A binder for this site on an Rv3235 family protein from Saccharopolyspora has to satisfy two kinds of chemistry at once. Leucines and aromatic rings favor burial away from water, while nearby arginines need either solvent or polar partners.

The target sequence: MTAAIAAPQATPAPADPASTARPEPTDHGDQPAGRTSSALARYLGGPIVDVLLGRRPLSQVRPRITRPVQNLLNAPSFRGLVREPGLRLCSLHACAITPDHVEGCAVIGSDLRTRAVVLRWERSPHGWLCTFLCTV

The starting design, a helical minibinder of 75 residues: NEEEKEKEEKELKKIAKKLQKKMKKAGVSSEERKAFAYIAEALIHLFEHDGMPYKDVKKDLKEEYEEAMEEAKKQ

The two are predicted to dock like this:
């Protein structure tokens, strides 16, 4: 089950699956060399993963996600995910790309299959917002 | 409570700055120091606006610092 989410409202970049083949991004110039943070993964990713696993109601993360991400998490395909036997988090990683941008990846497994979930957060004056969520 | 939160926010920023200075004195690379700064700023923002407890942010700042220092020693 592949679910793609529209980009944030400002500039909905088309999903460039193959073209975003990680063009060694120096797009903001200040990219750290792949350092992950378990604290960021836990605090930014954990609540959203809990929703994906059916352990947390979507309403509890609503202030931390954009409308497109909320719509994706409400979609029937994602709601069906929590019914898969053996559903669990296999790994969760996050990297601060810039002071305003965090990227992460969750690997979620079940007895049926394993899925990677790509996540992005943007800093806002009112907290971090998850602005992108896509399964691969 | 809001005055205490403002005091705690200032303390977290002070801690992050002090840790960055220690990293620089220890010869930690500018790339690694920049990565720490981004993580620290993100964690403090979580304290400020996302309800992360002061105690957890302080602990996580120190753990990130210790990990960076250990990596520098392996070089």
């Amino acid at each position: 089950m592949t679910a793609a989410i529209a980009a944030p409202q400002a500039t909905p970049a088309p999903a460039d699956p193959a073209s975003t083949a990680r063009p060694e991004p120096t797009d903001h110039g200040d990219q750290p060399a792949g350092r992950t943070s378990s604290a960021l993964a836990r605090y930014l990713g954990g609540p959203i993963v809990d929703v994906l696993l059916g352990r947390r109601p979507l309403s509890q993360v609503r202030p931390r996600i954009t409308r497109p991400v909320q719509n994706l998490l409400n979609a029937p395909s994602f709601r069906g995910l929590v019914r898969e036997p053996g559903l669990r988090l296999c790994s969760l990683h996050a990297c601060a790309i810039t002071p305003d941008h965090v990227e992460g990846c969750a690997v979620i497994g079940s007895d049926l299959r394993t899925r990677a979930v790509v996540l992005r957060w943007e800093r806002s004056p009112h907290g971090w917002l998850c602005t992108f969520l896509c399964t691969v | 409570n809001e005055e205490e939160k403002e005091k705690e926010e200032k303390e977290l920023k002070k801690i992050a700055k002090k840790l960055q200075k220690k990293m620089k004195k220890a010869g930690v690379s500018s790339e690694e120091r920049k990565a720490f700064a981004y993580i620290a700023e993100a964690l403090i923002h979580l304290f400020e606006h996302d309800g992360m407890p002061y105690k957890d942010v302080k602990k996580d700042l120190k753990e990130e610092y210790e990990e960076a220092m250990e990596e520098a020693k392996k070089q």

All structures and binding effects here are computed, not measured. Each step makes substitutions in the best design so far, called the template.

## Step 1: Positions 31, 64 and 67

The variant with aspartate in place of Glu31, asparagine in place of Glu64 and histidine in place of Glu67, set against the template, is a weaker predicted binder. On the binder's third helix, both glutamates give up salt bridges to target Arg35, though His67 still hydrogen-bonds to it. Position 64 also loses target Ser37, while position 31 has little contact to lose. Poorer charge pairing is a plausible cause.

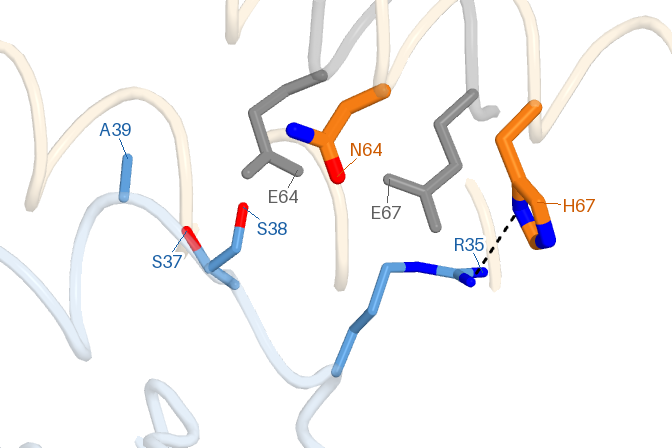
Asn64 and His67 substitutions near target Arg35 and Ser37, with old side chains gray, new ones orange and target residues blue. Each close-up shows one of several predicted models, with close polar atoms joined by dashes; the text counts only contacts that most of the models share.

## Step 2: Position 68

The model says valine in place of Ala68 strengthens the interface. Alanine only grazes target Arg35, whereas the larger valine rests against it, and binder Glu71 gains a salt bridge to the same arginine. Nonpolar packing and charge pairing probably reinforce each other. Val68 joins the template.

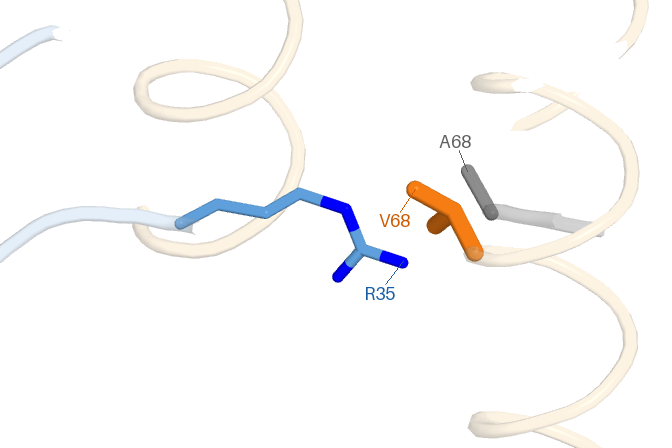
Valine in place of Ala68, beside target Arg35.

## Step 3: Positions 32, 60 and 64

With threonine in place of Glu32, serine in place of Asp60 and lysine in place of Glu64, the binder is predicted to fall far short of the template. No reliable bound arrangement emerges. In the template, Glu32 pairs with target Arg35, Asp60 with target Arg42, and Glu64 hydrogen-bonds to target Ser37. Removing these acids and adding a positive charge likely suits the arginines poorly.

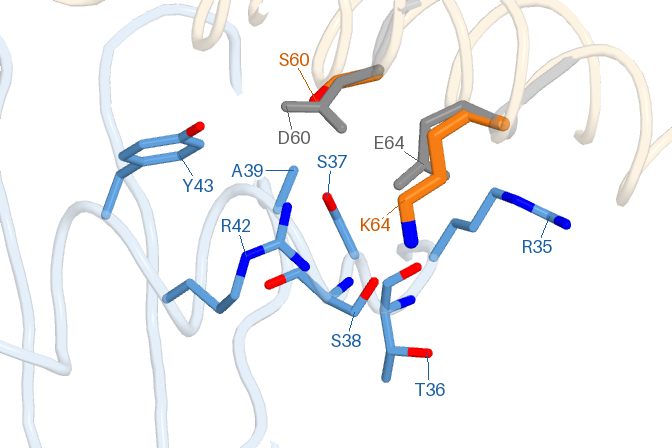
Lys64 and Ser60 substitutions overlaid on the template's pose, near target Arg35, Ser37 and Arg42.

## Step 4: Position 46

Phenylalanine in place of Leu46 is expected to lower affinity sharply. This second-helix position trades contact with target Trp128 for Tyr43 and Leu44, and other residues along the helix lose their contacts with target Leu40, Ile97 and Pro99. In this template, the ring seems to fit at its neighbors' expense.

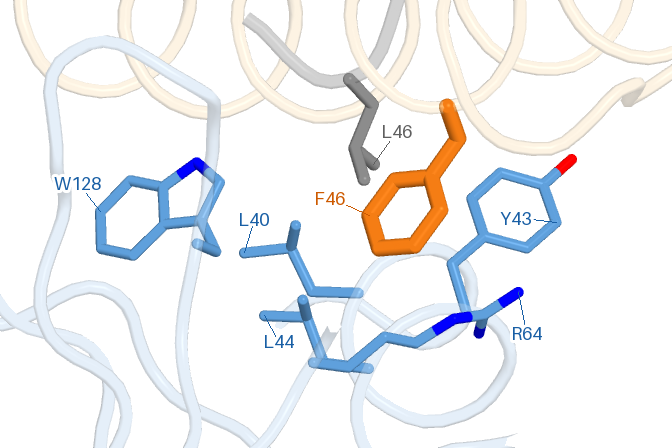
Phenylalanine in place of Leu46, among target Tyr43, Leu44 and Trp128.

## Step 5: Position 42

Lysine in place of Ala42 is worth a look, because it severely impairs predicted binding. The alanine nestles against target Leu40 and Trp128, with a backbone hydrogen bond to the latter. The variant cannot be placed with confidence, but a long, charged side chain is presumably hard to bury in this oily spot.

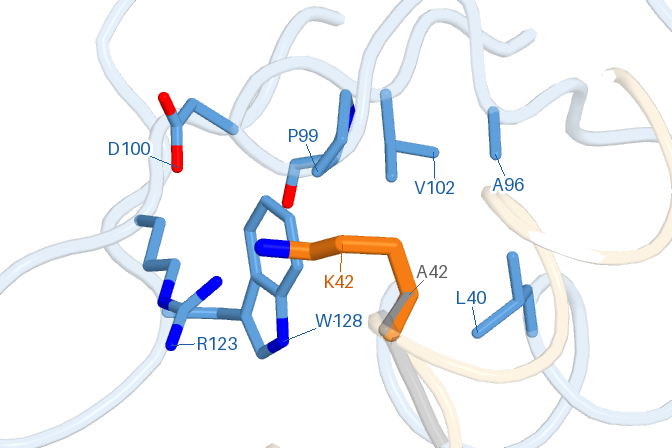
Lysine in place of Ala42, overlaid on the template's pose near target Leu40, Val102 and Trp128.

## Step 6: Positions 32, 43 and 67

Next come glutamine in place of Glu32, glycine in place of Leu43 and phenylalanine in place of Glu67. The computed verdict is a large loss, with no dependable pose. The substitutions remove Glu32's charge beside target Arg35 and the leucine that covers target Leu40, and glycine may also loosen the helix. Binder Glu67 only skims the target in this template. The blame cannot be apportioned.

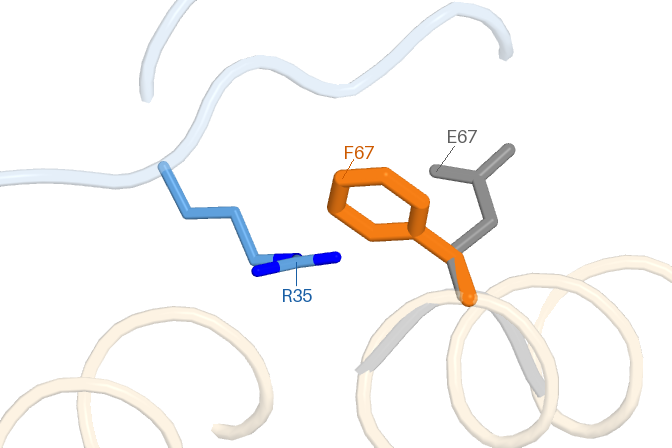
Phenylalanine in place of Glu67, overlaid on the template's pose beside target Arg35.

## Step 7: Position 68

Compared with the template, the variant with glutamate in place of Val68 is modelled as a weaker binder. The glutamate still lies against target Arg35 and adds a salt bridge, but binder Glu71 loses its own. The acids may simply compete for one partner.

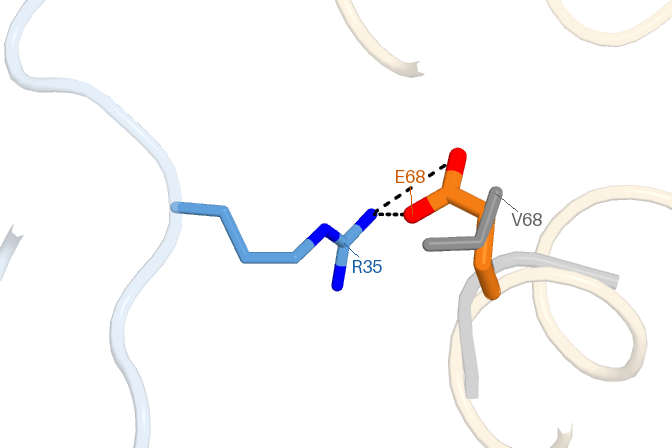
Glutamate in place of Val68, beside target Arg35.

## Step 8: Positions 38, 46 and 56

According to the model, threonine in place of Tyr38, phenylalanine in place of Leu46 and threonine in place of Asp56 greatly weaken the interface. Thr38 lets go of target Ile97, and position 56 stays marginal. Phe46 keeps target Trp128 and adds Leu40, Tyr43 and Leu44. However, binder Ala42, His45 and His49 lose hydrogen bonds to target Trp128, Ser124 and Pro125, respectively, which may outweigh the extra packing.

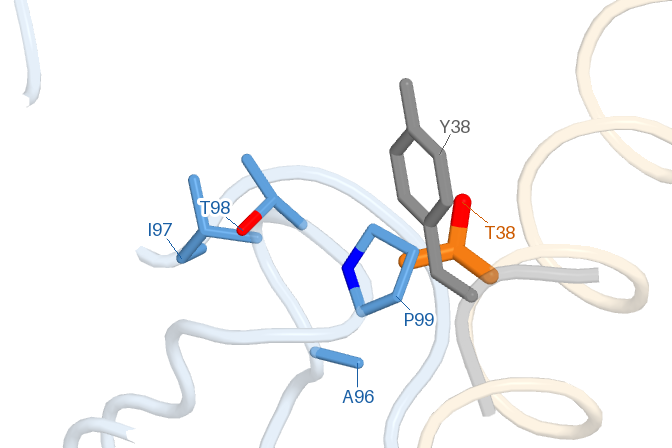
Threonine in place of Tyr38, beside target Ala96 through Pro99.

## Step 9: Positions 42, 64 and 67

As long as it carries leucine in place of Ala42, glutamine in place of Glu64 and arginine in place of Glu67, the binder is expected to trail the template badly. Its placement is uncertain, leaving only the old contacts as clues. Leucine may crowd target Leu40 and Trp128, glutamine alters the partner of target Ser37, and arginine may repel target Arg35.

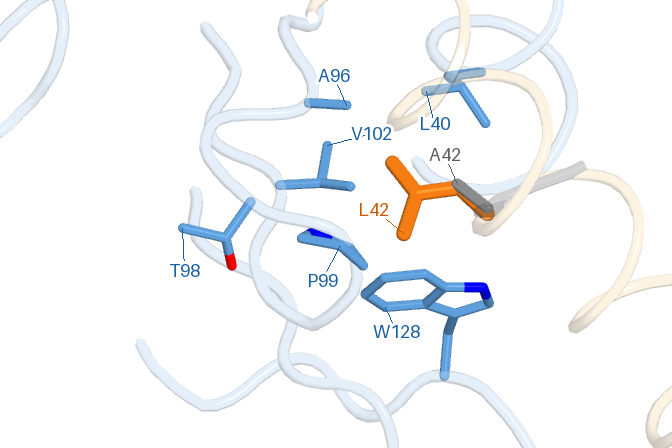
Leucine in place of Ala42, overlaid on the template's pose near target Leu40, Pro99 and Trp128.

## Step 10: Position 38

Alanine in place of Tyr38 is expected to reduce affinity greatly. Tyrosine spans target Ala96, Ile97, Thr98 and Pro99, while alanine reaches only Thr98 and Pro99. A methyl group apparently covers too little of this stretch.

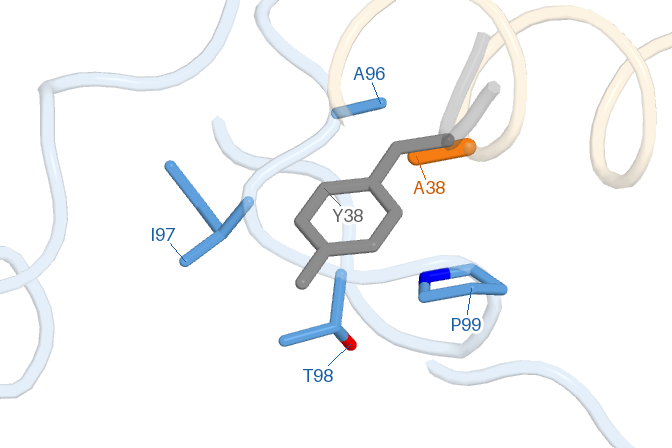
Alanine in place of Tyr38, beside target Ala96 through Pro99.

## Step 11: Positions 42, 49 and 61

Valine in place of Ala42, tyrosine in place of His49 and isoleucine in place of Leu61 deserve a look, because together they improve predicted binding. Val42 loses alanine's backbone hydrogen bond but still touches target Leu40 and Trp128, and now reaches Pro99 and Val102. Tyr49 only brushes the target loop around Pro125, where histidine made a hydrogen bond, and position 61 has no lasting contact. Better filling at position 42 is the likeliest explanation, though it is not tested alone. All three enter the template.

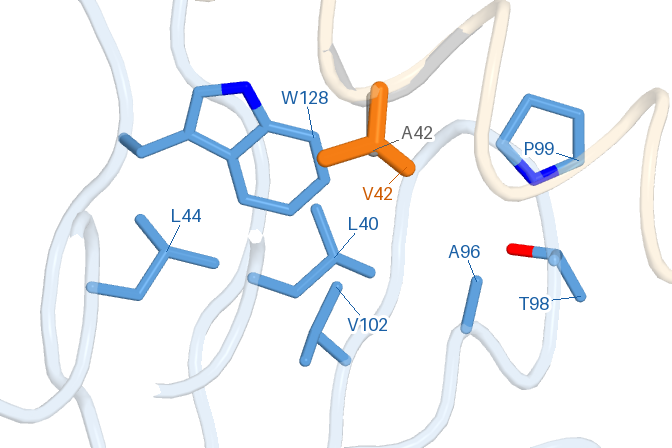
Valine in place of Ala42, among target Leu40, Pro99, Val102 and Trp128.

## Step 12: Position 1

For serine in place of Asn1, the computed verdict is neutral. Neither residue at the binder's tip engages the target, and the template keeps asparagine.

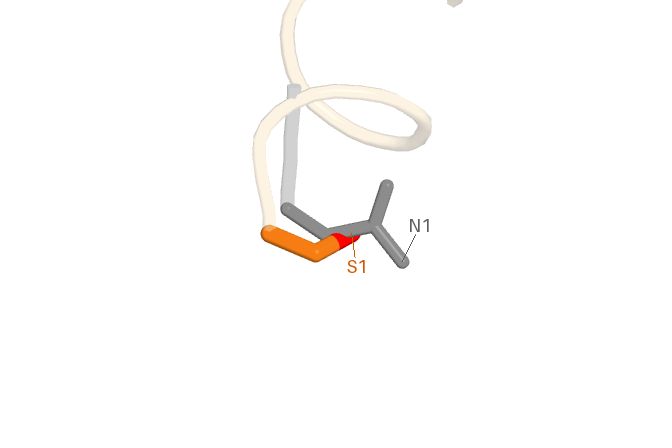
Serine in place of Asn1, with no target residue nearby.

## Step 13: Positions 43, 46 and 71

The variant with proline in place of Leu43, phenylalanine in place of Leu46 and aspartate in place of Glu71 is a far weaker predicted binder than the template. The binder shifts: Pro43 loses target Leu40, and Phe46 leaves target Trp128 for Arg64, although Asp71 keeps the salt bridge to target Arg35. Proline, lacking a backbone amide hydrogen, may distort the second helix.

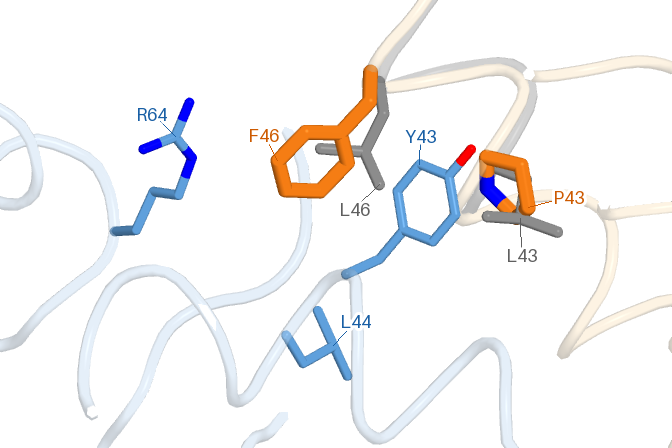
Phe46 and Pro43 substitutions near target Tyr43, Leu44 and Arg64, with the old binder overlaid on the new pose.

## Step 14: Positions 38, 45 and 46

The model says threonine in place of Tyr38, serine in place of His45 and phenylalanine in place of Leu46 strengthen the interface. Thr38 exchanges target Ile97 for Ala96, keeping Thr98 and Pro99. Ser45 gives up histidine's contacts with target Pro99 and Arg123 and hydrogen-bonds to Trp128. Phe46 holds target Tyr43 and Trp128 while adding Leu40 and Leu44. All three are carried forward.

Thr38 and Phe46 also appear in the poor variant of step 8, so context matters. The smaller Ser45 may help the helix accommodate the ring, but this design also carries the step 11 substitutions and retains Asp56.

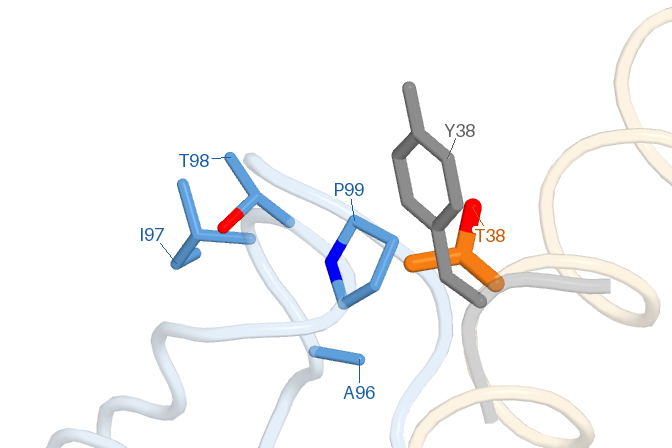
Threonine in place of Tyr38, beside target Ala96 through Pro99.

## Step 15: Position 16

With valine in place of Ala16, the binder is predicted to track the template closely. This first-helix position makes no lasting target contact either way, and alanine stays.

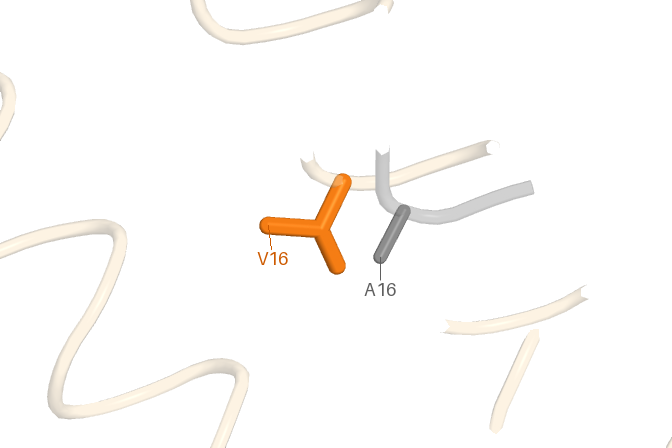
Valine in place of Ala16, with no target residue nearby.

## Step 16: Positions 52, 56 and 66

Leucine in place of Met52, threonine in place of Asp56 and glutamine in place of Glu66 are expected to leave affinity intact. In a binder loop, leucine takes over methionine's nonpolar contact with target Tyr43, while the other two positions stay disengaged. The template is unchanged.

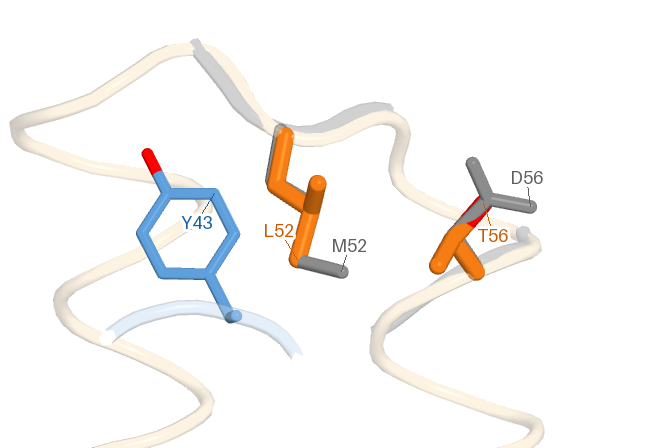
Leu52 and Thr56 substitutions near target Tyr43.

## Step 17: Positions 46, 64 and 71

Leucine in place of Phe46, phenylalanine in place of Glu64 and arginine in place of Glu71 merit attention, because they greatly impair modelled binding. Leu46 no longer reaches target Leu40. Both glutamates' salt bridges to target Arg35 vanish, along with Val68's packing there and the hydrogen bond to target Ser37. Either region could account for the drop.

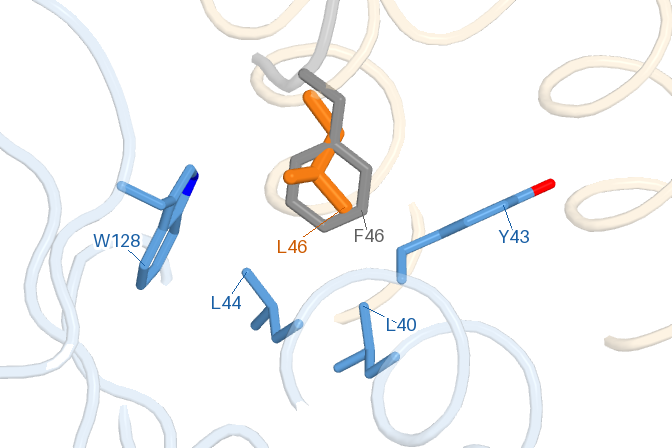
Leucine in place of Phe46, among target Leu40, Tyr43, Leu44 and Trp128.

## What this target wants

The best design comes from step 14, with a confidently modelled interface and far better predicted binding than the start: NEEEKEKEEKELKKIAKKLQKKMKKAGVSSEERKAFATIAEVLISFFEYDGMPYKDVKKDIKEEYEEVMEEAKKQ

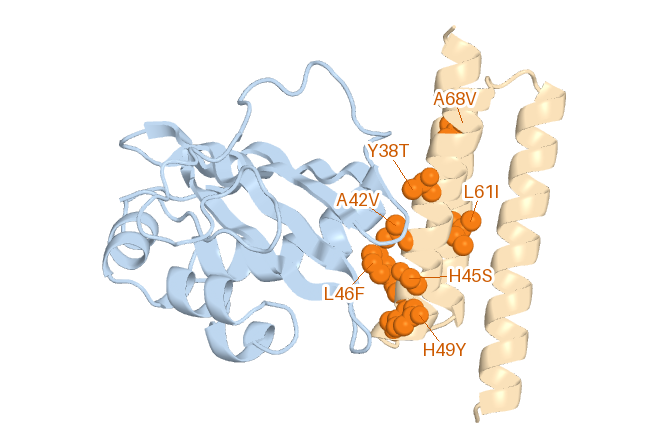
The final complex, with the target pale blue, the binder pale orange and side chains that differ from the start as orange spheres.

The predictions favor a closely fitted nonpolar face on the binder's second helix. Its Ile39, Val42, Leu43 and Phe46 cover the patch around target Leu40 and Trp128. Position 42 suits a compact hydrophobic residue, and position 38 needs more than alanine against the target stretch ending at Pro99, with tyrosine or threonine serving according to context. Phenylalanine at 46 is favored only in the combination that includes Val42 and the small, polar Ser45.

Around that core, the models favor acids: binder Glu32, Glu64 and Glu71 for target Arg35, with nonpolar Val68 alongside, and binder Asp60 for target Arg42. They argue against stripping or reversing those charges, adding another acid at 68, putting a long or charged side chain at 42, and, judging from combined substitutions, placing glycine or proline at 43.